Side-chain swaps in a minibinder against a polymer-forming cytoskeletal protein

The target was a polymer-forming cytoskeletal protein from Slackia heliotrinireducens, or possibly one domain of it.

Target sequence: MIDGTYAIAARVGNEEKKGTVTLKTAGSKVKAKLDAFIIKGEFEGTASGDSFRFDGVVKVLFKKARFQVDGKVDGDRLTAVAKAEGASLNIEGTRM

Starting binder sequence: GKYDFEKMVEQFAEEAKGLPEEEQPIYVFNQISSFIIKNRLTREQKKEFARAFVKYLKENGYLEGYEGHSDEELVDAILFLFELYKAAQ

The two are predicted to dock like this:
């Protein structure tokens, strides 16, 4: 069951940004409410078992970016990879 | 220091004037990011450059929705975007 609120950290190079995400499933659909300072919003995706995927567009300060996230939950641990504009970010989280 | 980052941002902004308004801050950001990589700027230099860029964004109305955030928070966000740009190269 992936539903819950997670304290997350996204990393690229030597930079890290922290935030929170709340996941709520309904069948094979999942909604994410993200609050990570420069990226805030609600996103819809798909979930299967303990895995999830989001695909969308987000405004980051002065520009819009297409992104894709693939991730999973193992107990209290969330792991994911976000891809945007040719870069990959590693995301790790812990259930709050 | 060695560079006048505010003047450099002003120069990039002038180069961007031929572009649609929504593309101008993207052009300026890309020029800054490329310069950082080519010249191997230190973290402190990147931070100073980011401060100059945040000033440009604010003065030109590109930070709608972010009025409640401190300059330090915005600078930290720009530093993260610089790393994303580098990772995409």
């Amino acid at each position: 069951m992936i539903d819950g609120t997670y304290a997350i950290a996204a990393r690229v190079g030597n930079e890290e940004k922290k935030g929170t995400v709340t996941l709520k499933t309904a069948g094979s659909k999942v909604k994410a409410k993200l609050d990570a300072f420069i990226i805030k919003g609600e996103f819809e995706g798909t979930a299967s078992g303990d895995s999830f995927r989001f695909d969308g567009v987000v405004k980051v300060l002065f520009k819009k970016a297409r992104f894709q996230v693939d991730g999973k939950v193992d107990g209290d641990r969330l792991t994911a990879v976000a891809k945007a504009e040719g870069a990959s970010l590693n995301i790790e989280g812990t259930r709050m | 220091g060695k560079y006048d980052f505010e003047k450099m941002v002003e120069q990039f902004a002038e180069e961007a004037k031929g572009l649609p308004e929504e593309e101008q801050p993207i052009y300026v950001f890309n020029q800054i990011s490329s310069f950082i990589i080519k010249n191997r700027l230190t973290r402190e230099q990147k931070k100073e450059f980011a401060r100059a860029f945040v000033k440009y964004l604010k003065e030109n109305g590109y930070l709608e929705g972010y009025e409640g955030h401190s300059d330090e928070e915005l600078v930290d966000a720009i530093l993260f975007l610089f790393e994303l740009y580098k990772a995409a190269q």

All structures and binding effects described here were computed, not measured.

The first step made the swaps Leu57Arg, Glu73Met and Leu74Phe in the starting binder, and the predicted effect was negative. Arg57 and Met73 kept their predecessors' contacts with target Phe62 and Phe37, respectively, while Phe74 pressed more closely against target Phe37 and Leu61. However, binder Tyr66 lost its hydrogen bonds to the target backbone, and binder Leu63 left target Leu61. The added bulk may have displaced their loop.

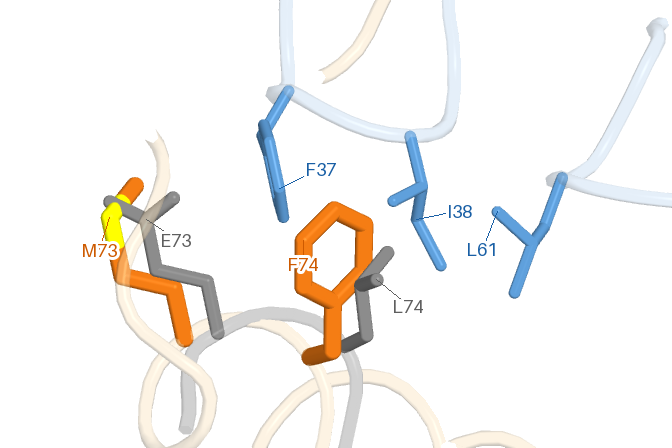
Leu74Phe and Glu73Met near target Phe37, Ile38 and Leu61, with old side chains gray, new ones orange and target residues blue. Here and below, any dashes link polar atoms that lie close in one sampled model; the text counts only contacts that most of the models share.

With Leu84Val alone, predicted binding improved. In the binder's fourth helix, leucine had rested against target Val12 and Leu89, which the shorter valine only grazed. Lighter contact does not itself explain a gain, though a compact nonpolar residue may have let the helix settle better. This design became the template, the best so far and the basis for further swaps.

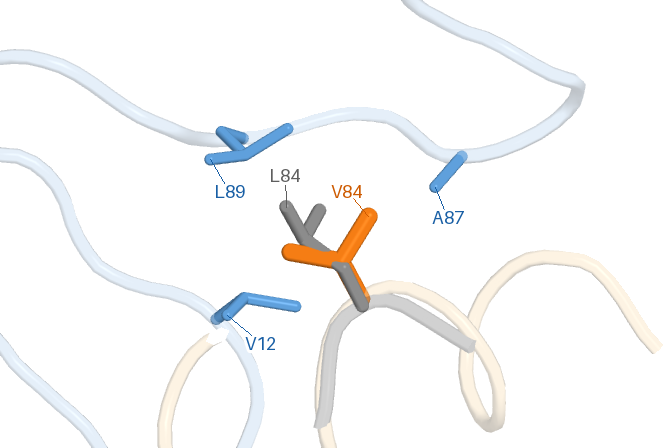
Leu84Val beside target Val12, Ala87 and Leu89.

Adding Tyr62His, His69Tyr and Ala77Gly had a positive predicted effect. In the binder's loop, Tyr69 kept histidine's contact with target Phe37, hydrogen-bonded to that residue's backbone and reached target Ile38. Gly77 gave up alanine's close packing against the same pair, perhaps making room, while position 62 stayed peripheral. Binder Ile78 also gained contact with target Phe62. No swap could be credited alone, and all three entered the template.

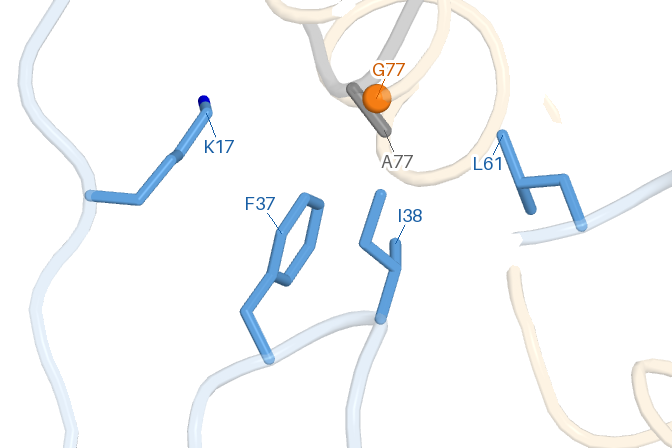
Ala77Gly among target Lys17, Phe37, Ile38 and Leu61.

The Phe80His variant was predicted to bind far worse than this template. From the fourth helix, phenylalanine had spanned target Val12, Glu15, Lys17 and Leu89. Histidine retained only Lys17, to which it formed a hydrogen bond. That bond apparently could not repay the loss of a broad nonpolar contact.

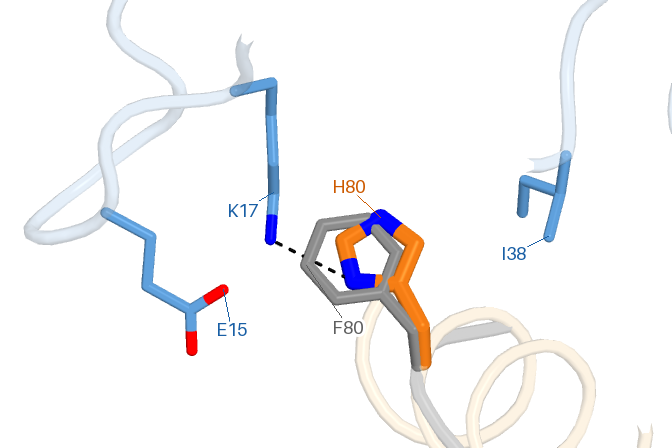
Phe80His near target Glu15, Lys17 and Ile38, with the old binder laid onto the new pose.

Glu64Ile, Phe80Arg and Ala88Tyr together sharply reduced predicted binding. Arg80 lost most of the ring's partners and placed a positive charge near target Lys17, a likely source of repulsion. The salt bridge from binder Arg43 to target Glu15 also disappeared. Ile64 preserved a backbone hydrogen bond to target Lys59, and Tyr88 added one to the backbone of target Ser88, without rescuing the combination.

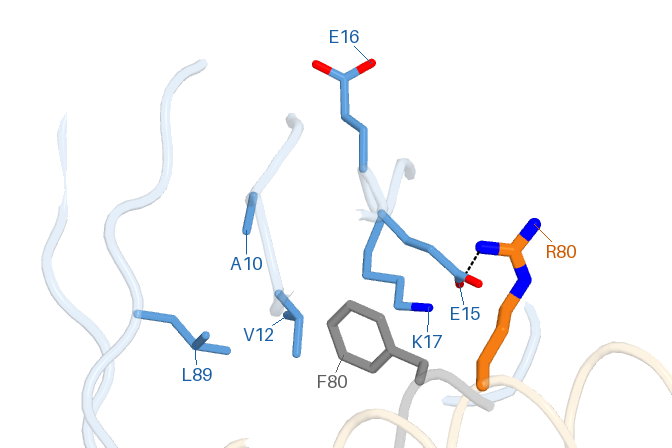
Phe80Arg facing target Val12, Glu15, Lys17 and Leu89.

For Glu64Trp, the predicted effect was negative. This loop position bonded to target Lys59 through its own backbone both before and after, so the large ring added no contact. Binder Tyr69 lost touch with target Ile38, hinting at a shift in the loop.

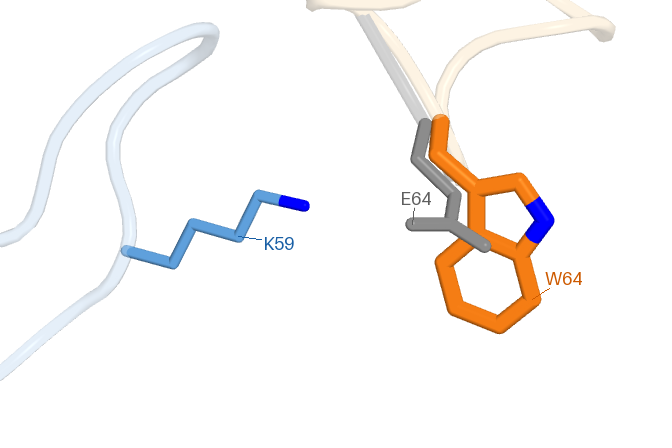
Glu64Trp next to target Lys59.

Ser34Glu, Glu73Gln and Asp76Ser left predicted binding essentially unchanged. Position 34, in the second helix, had no lasting target partner in either form. Gln73 lay against target Phe37 as glutamate had, suggesting that this contact needed no charge. Ser76 gained a hydrogen bond to target Lys17, but with no net benefit the template was kept.

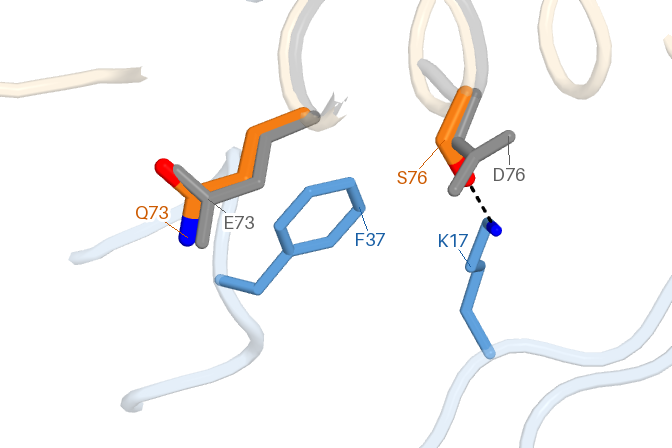
Asp76Ser and Glu73Gln beside target Lys17 and Phe37.

The next step combined Ile26Asn, Leu79Ile and Leu81Ala, with a strongly negative predicted effect. Asn26 traded packing against target Phe62 and Lys63 for a hydrogen bond to that lysine, and Ala81 no longer reached target Val60 and Phe62. Ile79 gained contact with target Glu15, but stripping nonpolar cover from Phe62 probably mattered more.

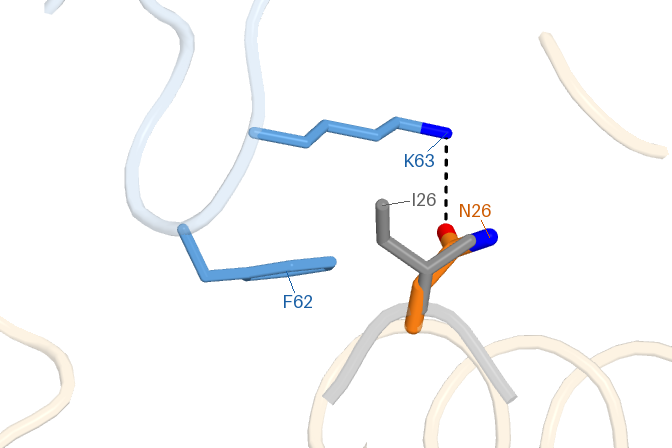
Ile26Asn alongside target Phe62 and Lys63.

A design carrying Glu64Asp, Glu73Ile and Phe80Leu was predicted to bind worse. Leu80 kept target Glu15 and Lys17 but exchanged Val12 and Leu89 for Phe37, so a nonpolar residue did not automatically reproduce the ring's fit. Asp64 held the backbone bond to target Lys59, whereas Ile73 loosened against target Phe37 and binder Tyr69 lost its hydrogen bond there.

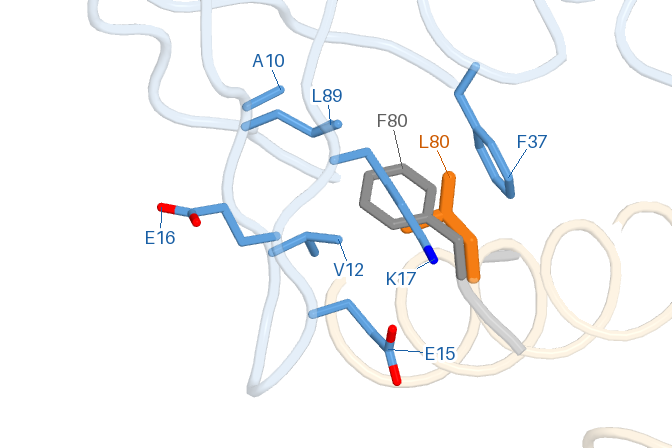
Phe80Leu among target Val12, Glu15, Lys17, Phe37 and Leu89.

When Phe80Leu came with Leu63Lys and Ala88Val, predicted binding was greatly reduced. Leu80 now met only target Val12 and Phe37, while Val88 kept alanine's partners. Lys63 gave up the contact with target Leu61, and binder Glu64 and Tyr69 lost their hydrogen bonds to the target. A charge in place of a nonpolar anchor may have unsettled the loop.

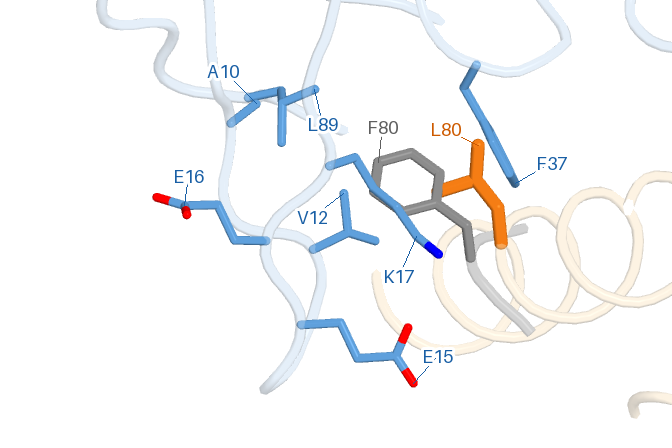
Phe80Leu with target Val12, Glu15, Lys17, Phe37 and Leu89 around it.

Leu63Ile on its own reduced predicted binding. Leucine had nestled against target Leu61, whereas isoleucine only brushed it. The two are equal in size but branch at different carbons, which suggests that shape mattered here as well as hydrophobicity.

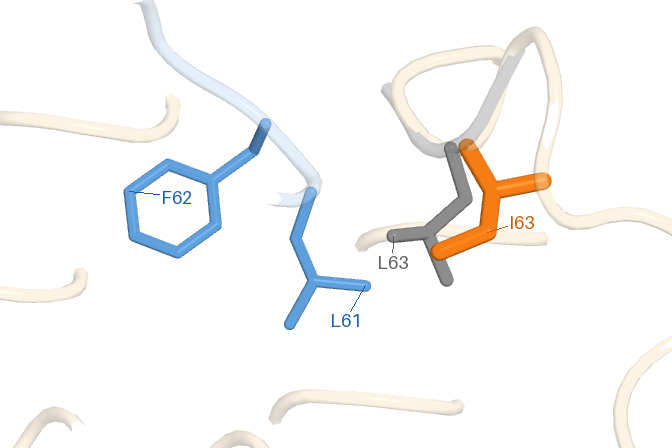
Leu63Ile near target Leu61 and Phe62.

After Phe29Leu, Phe53Tyr and Asp76Glu, the design was predicted to bind much worse. Tyr53, in the third helix, still met target Phe62, but Leu29, in the second, scarcely reached it. Glu76 brought its negative charge close to target Glu15, and binder Leu63 and Ile78 both lost target Leu61. Looser packing and repulsion could each have contributed.

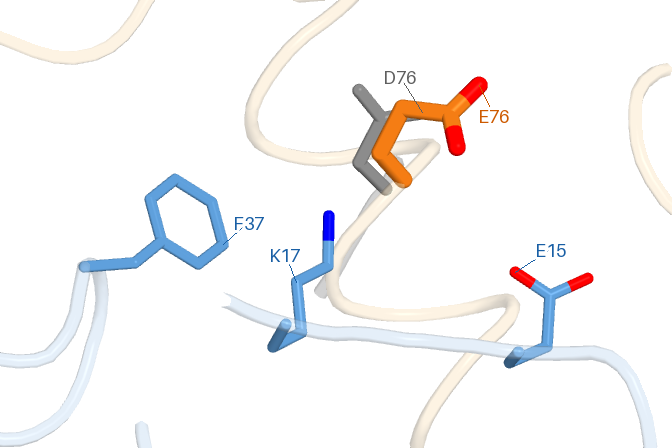
Asp76Glu near target Glu15, Lys17 and Phe37.

The predicted effect of Phe80Asn was strongly negative. Like histidine, asparagine hydrogen-bonded to target Lys17 while abandoning Val12, Glu15 and Leu89. Binder Asp76 gained a salt bridge to that lysine but also approached the like-charged target Glu15. Again, polar contacts seemed a poor substitute for the phenyl ring.

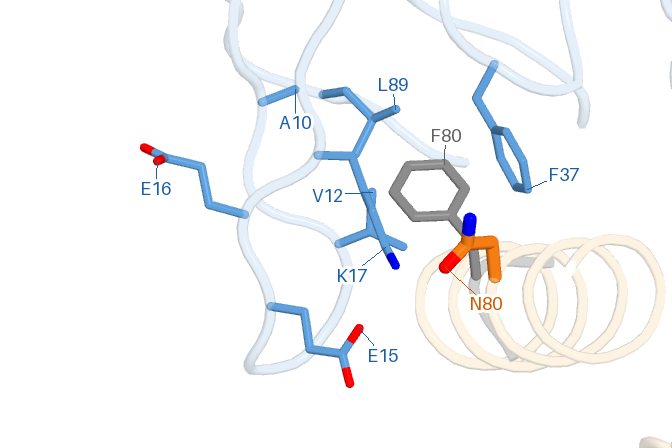
Phe80Asn facing target Val12, Glu15, Lys17 and Leu89.

Predicted binding was reduced by Arg43Ala, Glu73Asp and Ala88Val. Alanine at 43 removed the third helix's salt bridge to target Glu15, and the shorter Asp73 made only faint contact with target Phe37. Val88 stayed against target Gly86 and Ala87. Either loss was a plausible cause, but the step did not separate them.

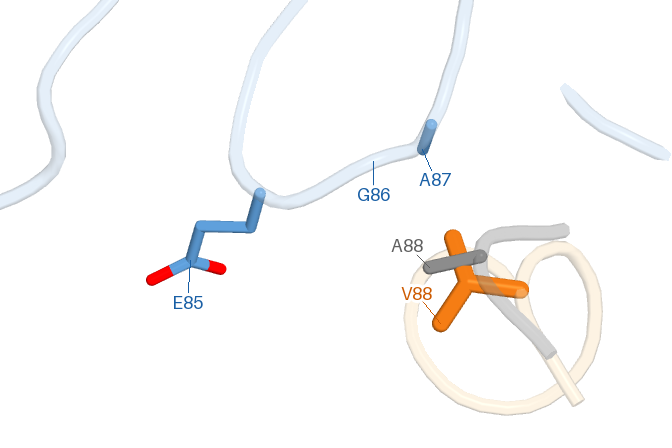
Ala88Val beside target Glu85, Gly86 and Ala87.

Leu63Val, Ile78Val and Leu81Pro had a large negative predicted effect. All three side chains retreated from the nonpolar target stretch of Val60, Leu61 and Phe62, with only Val78 still skimming Leu61. Proline, lacking a backbone amide hydrogen, may also have distorted the fourth helix.

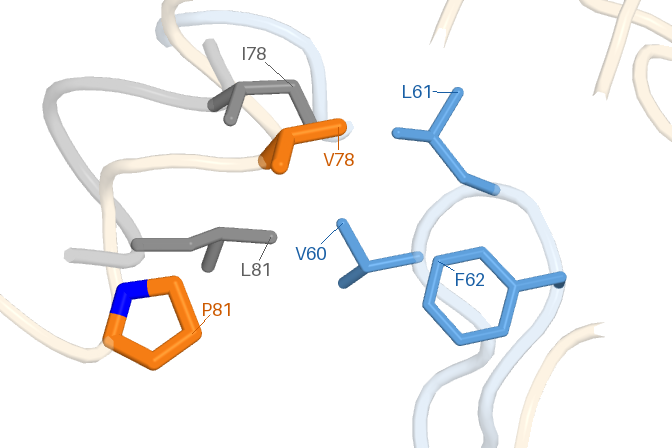
Ile78Val and Leu81Pro opposite target Val60, Leu61 and Phe62.

With Leu57Asn, Leu63Val and Tyr66Gly, predicted binding fell steeply. Tyr66 had both lain against target Ile38 and Leu61 and hydrogen-bonded to their backbones, roles that glycine could not fill. Asn57 drew back from target Phe62, and Val63 lost target Leu61. A new salt bridge from binder Glu64 to target Lys59 evidently did not compensate.

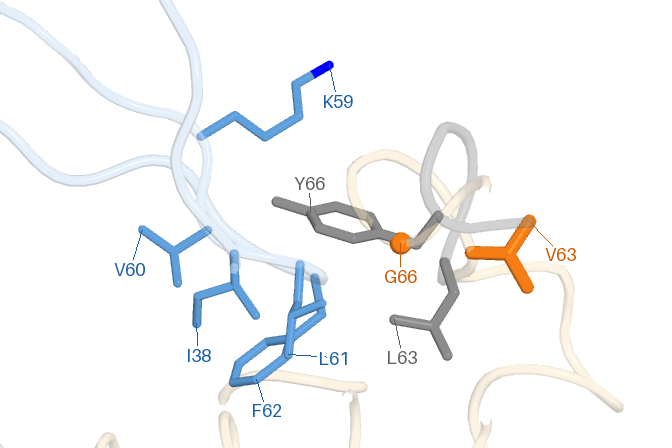
Tyr66Gly and Leu63Val near target Ile38, Lys59, Leu61 and Phe62.

Pro25Arg was about neutral for predicted binding, and the template stayed as it was. In the second helix, arginine preserved proline's contact with target Phe62 and added a hydrogen bond to its backbone. Neighboring binder Ile26, however, lost target Phe62 and Lys63, so gain and loss may have cancelled.

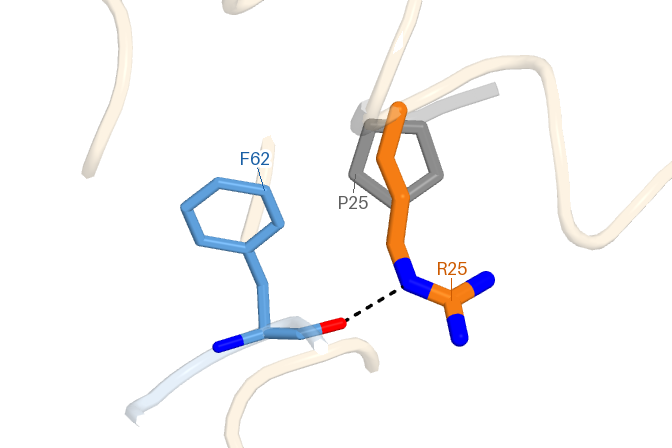
Pro25Arg against target Phe62.

The Val84Gln variant was predicted to bind far worse. Valine had made light contact with target Val12, Ala84, Glu85, Ala87 and Leu89, of which glutamine kept only Ala87 and Leu89. Binder Phe80 also lost target Glu15 and Lys17. Together with the earlier gain over leucine, this suggested a snug site unsuited to longer side chains, especially a polar one.

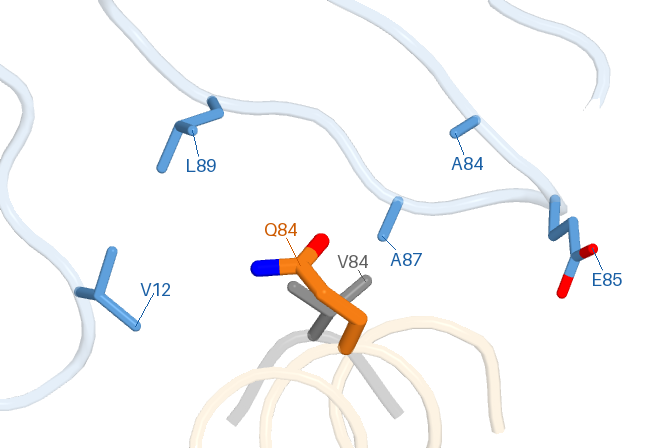
Val84Gln among target Val12, Ala84, Glu85, Ala87 and Leu89.

Phe29Thr, Leu63Ala and Phe80Ala greatly reduced predicted binding. Each shrank a nonpolar side chain, leaving only glancing contact with target Phe62 for Thr29, target Leu61 for Ala63, and target Val12 and Lys17 for Ala80. The damage was probably spread across the interface.

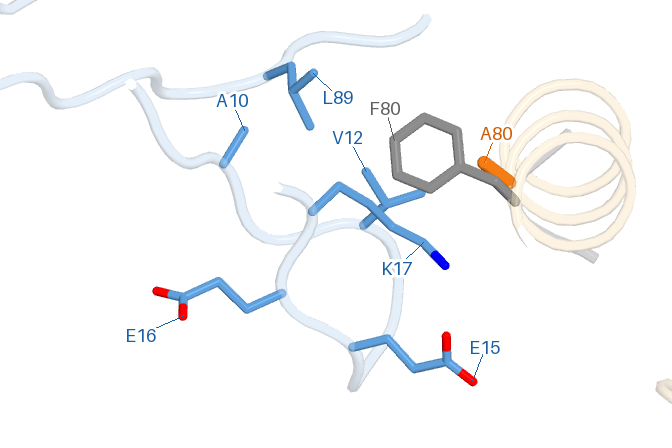
Phe80Ala facing target Val12, Glu15, Lys17 and Leu89.

The best design overall was the template from the third step, which carried Tyr62His, His69Tyr, Ala77Gly and Leu84Val and was predicted to bind far better than the start, with a confidently modelled interface.

Final binder sequence: GKYDFEKMVEQFAEEAKGLPEEEQPIYVFNQISSFIIKNRLTREQKKEFARAFVKYLKENGHLEGYEGYSDEELVDGILFLFEVYKAAQ

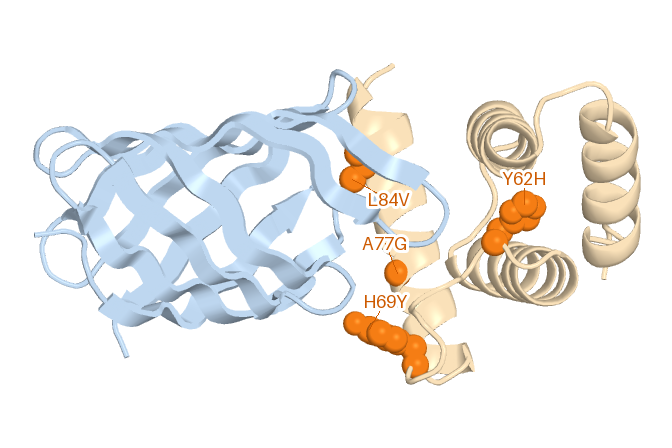
The final complex, with the target pale blue, the binder pale orange and side chains that differ from the start as orange spheres.

The predictions favored a binder that wrapped target Val60, Leu61 and Phe62 in nonpolar side chains, here Ile26, Phe29, Phe53, Leu57, Leu63, Ile78 and Leu81. Of these, only Leu63 was tested alone, and even isoleucine fell short there. Around target Phe37 and Ile38, the favored design used the loop residues Tyr66 and Tyr69, which combined packing with hydrogen bonds to the target backbone, and had glycine nearby at binder position 77. Against target Val12 and Leu89, the clearest preferences were phenylalanine at binder position 80 and compact valine at 84, while binder Arg43 offered a complementary charge to target Glu15.

The predictions disfavored polar residues at binder positions 80 and 84 and tryptophan at 64. They also went against combinations that trimmed the nonpolar cover, put proline in the fourth helix or brought like charges near target Glu15 or Lys17. A new hydrogen bond did not improve predicted binding when well-fitted packing was lost and not replaced.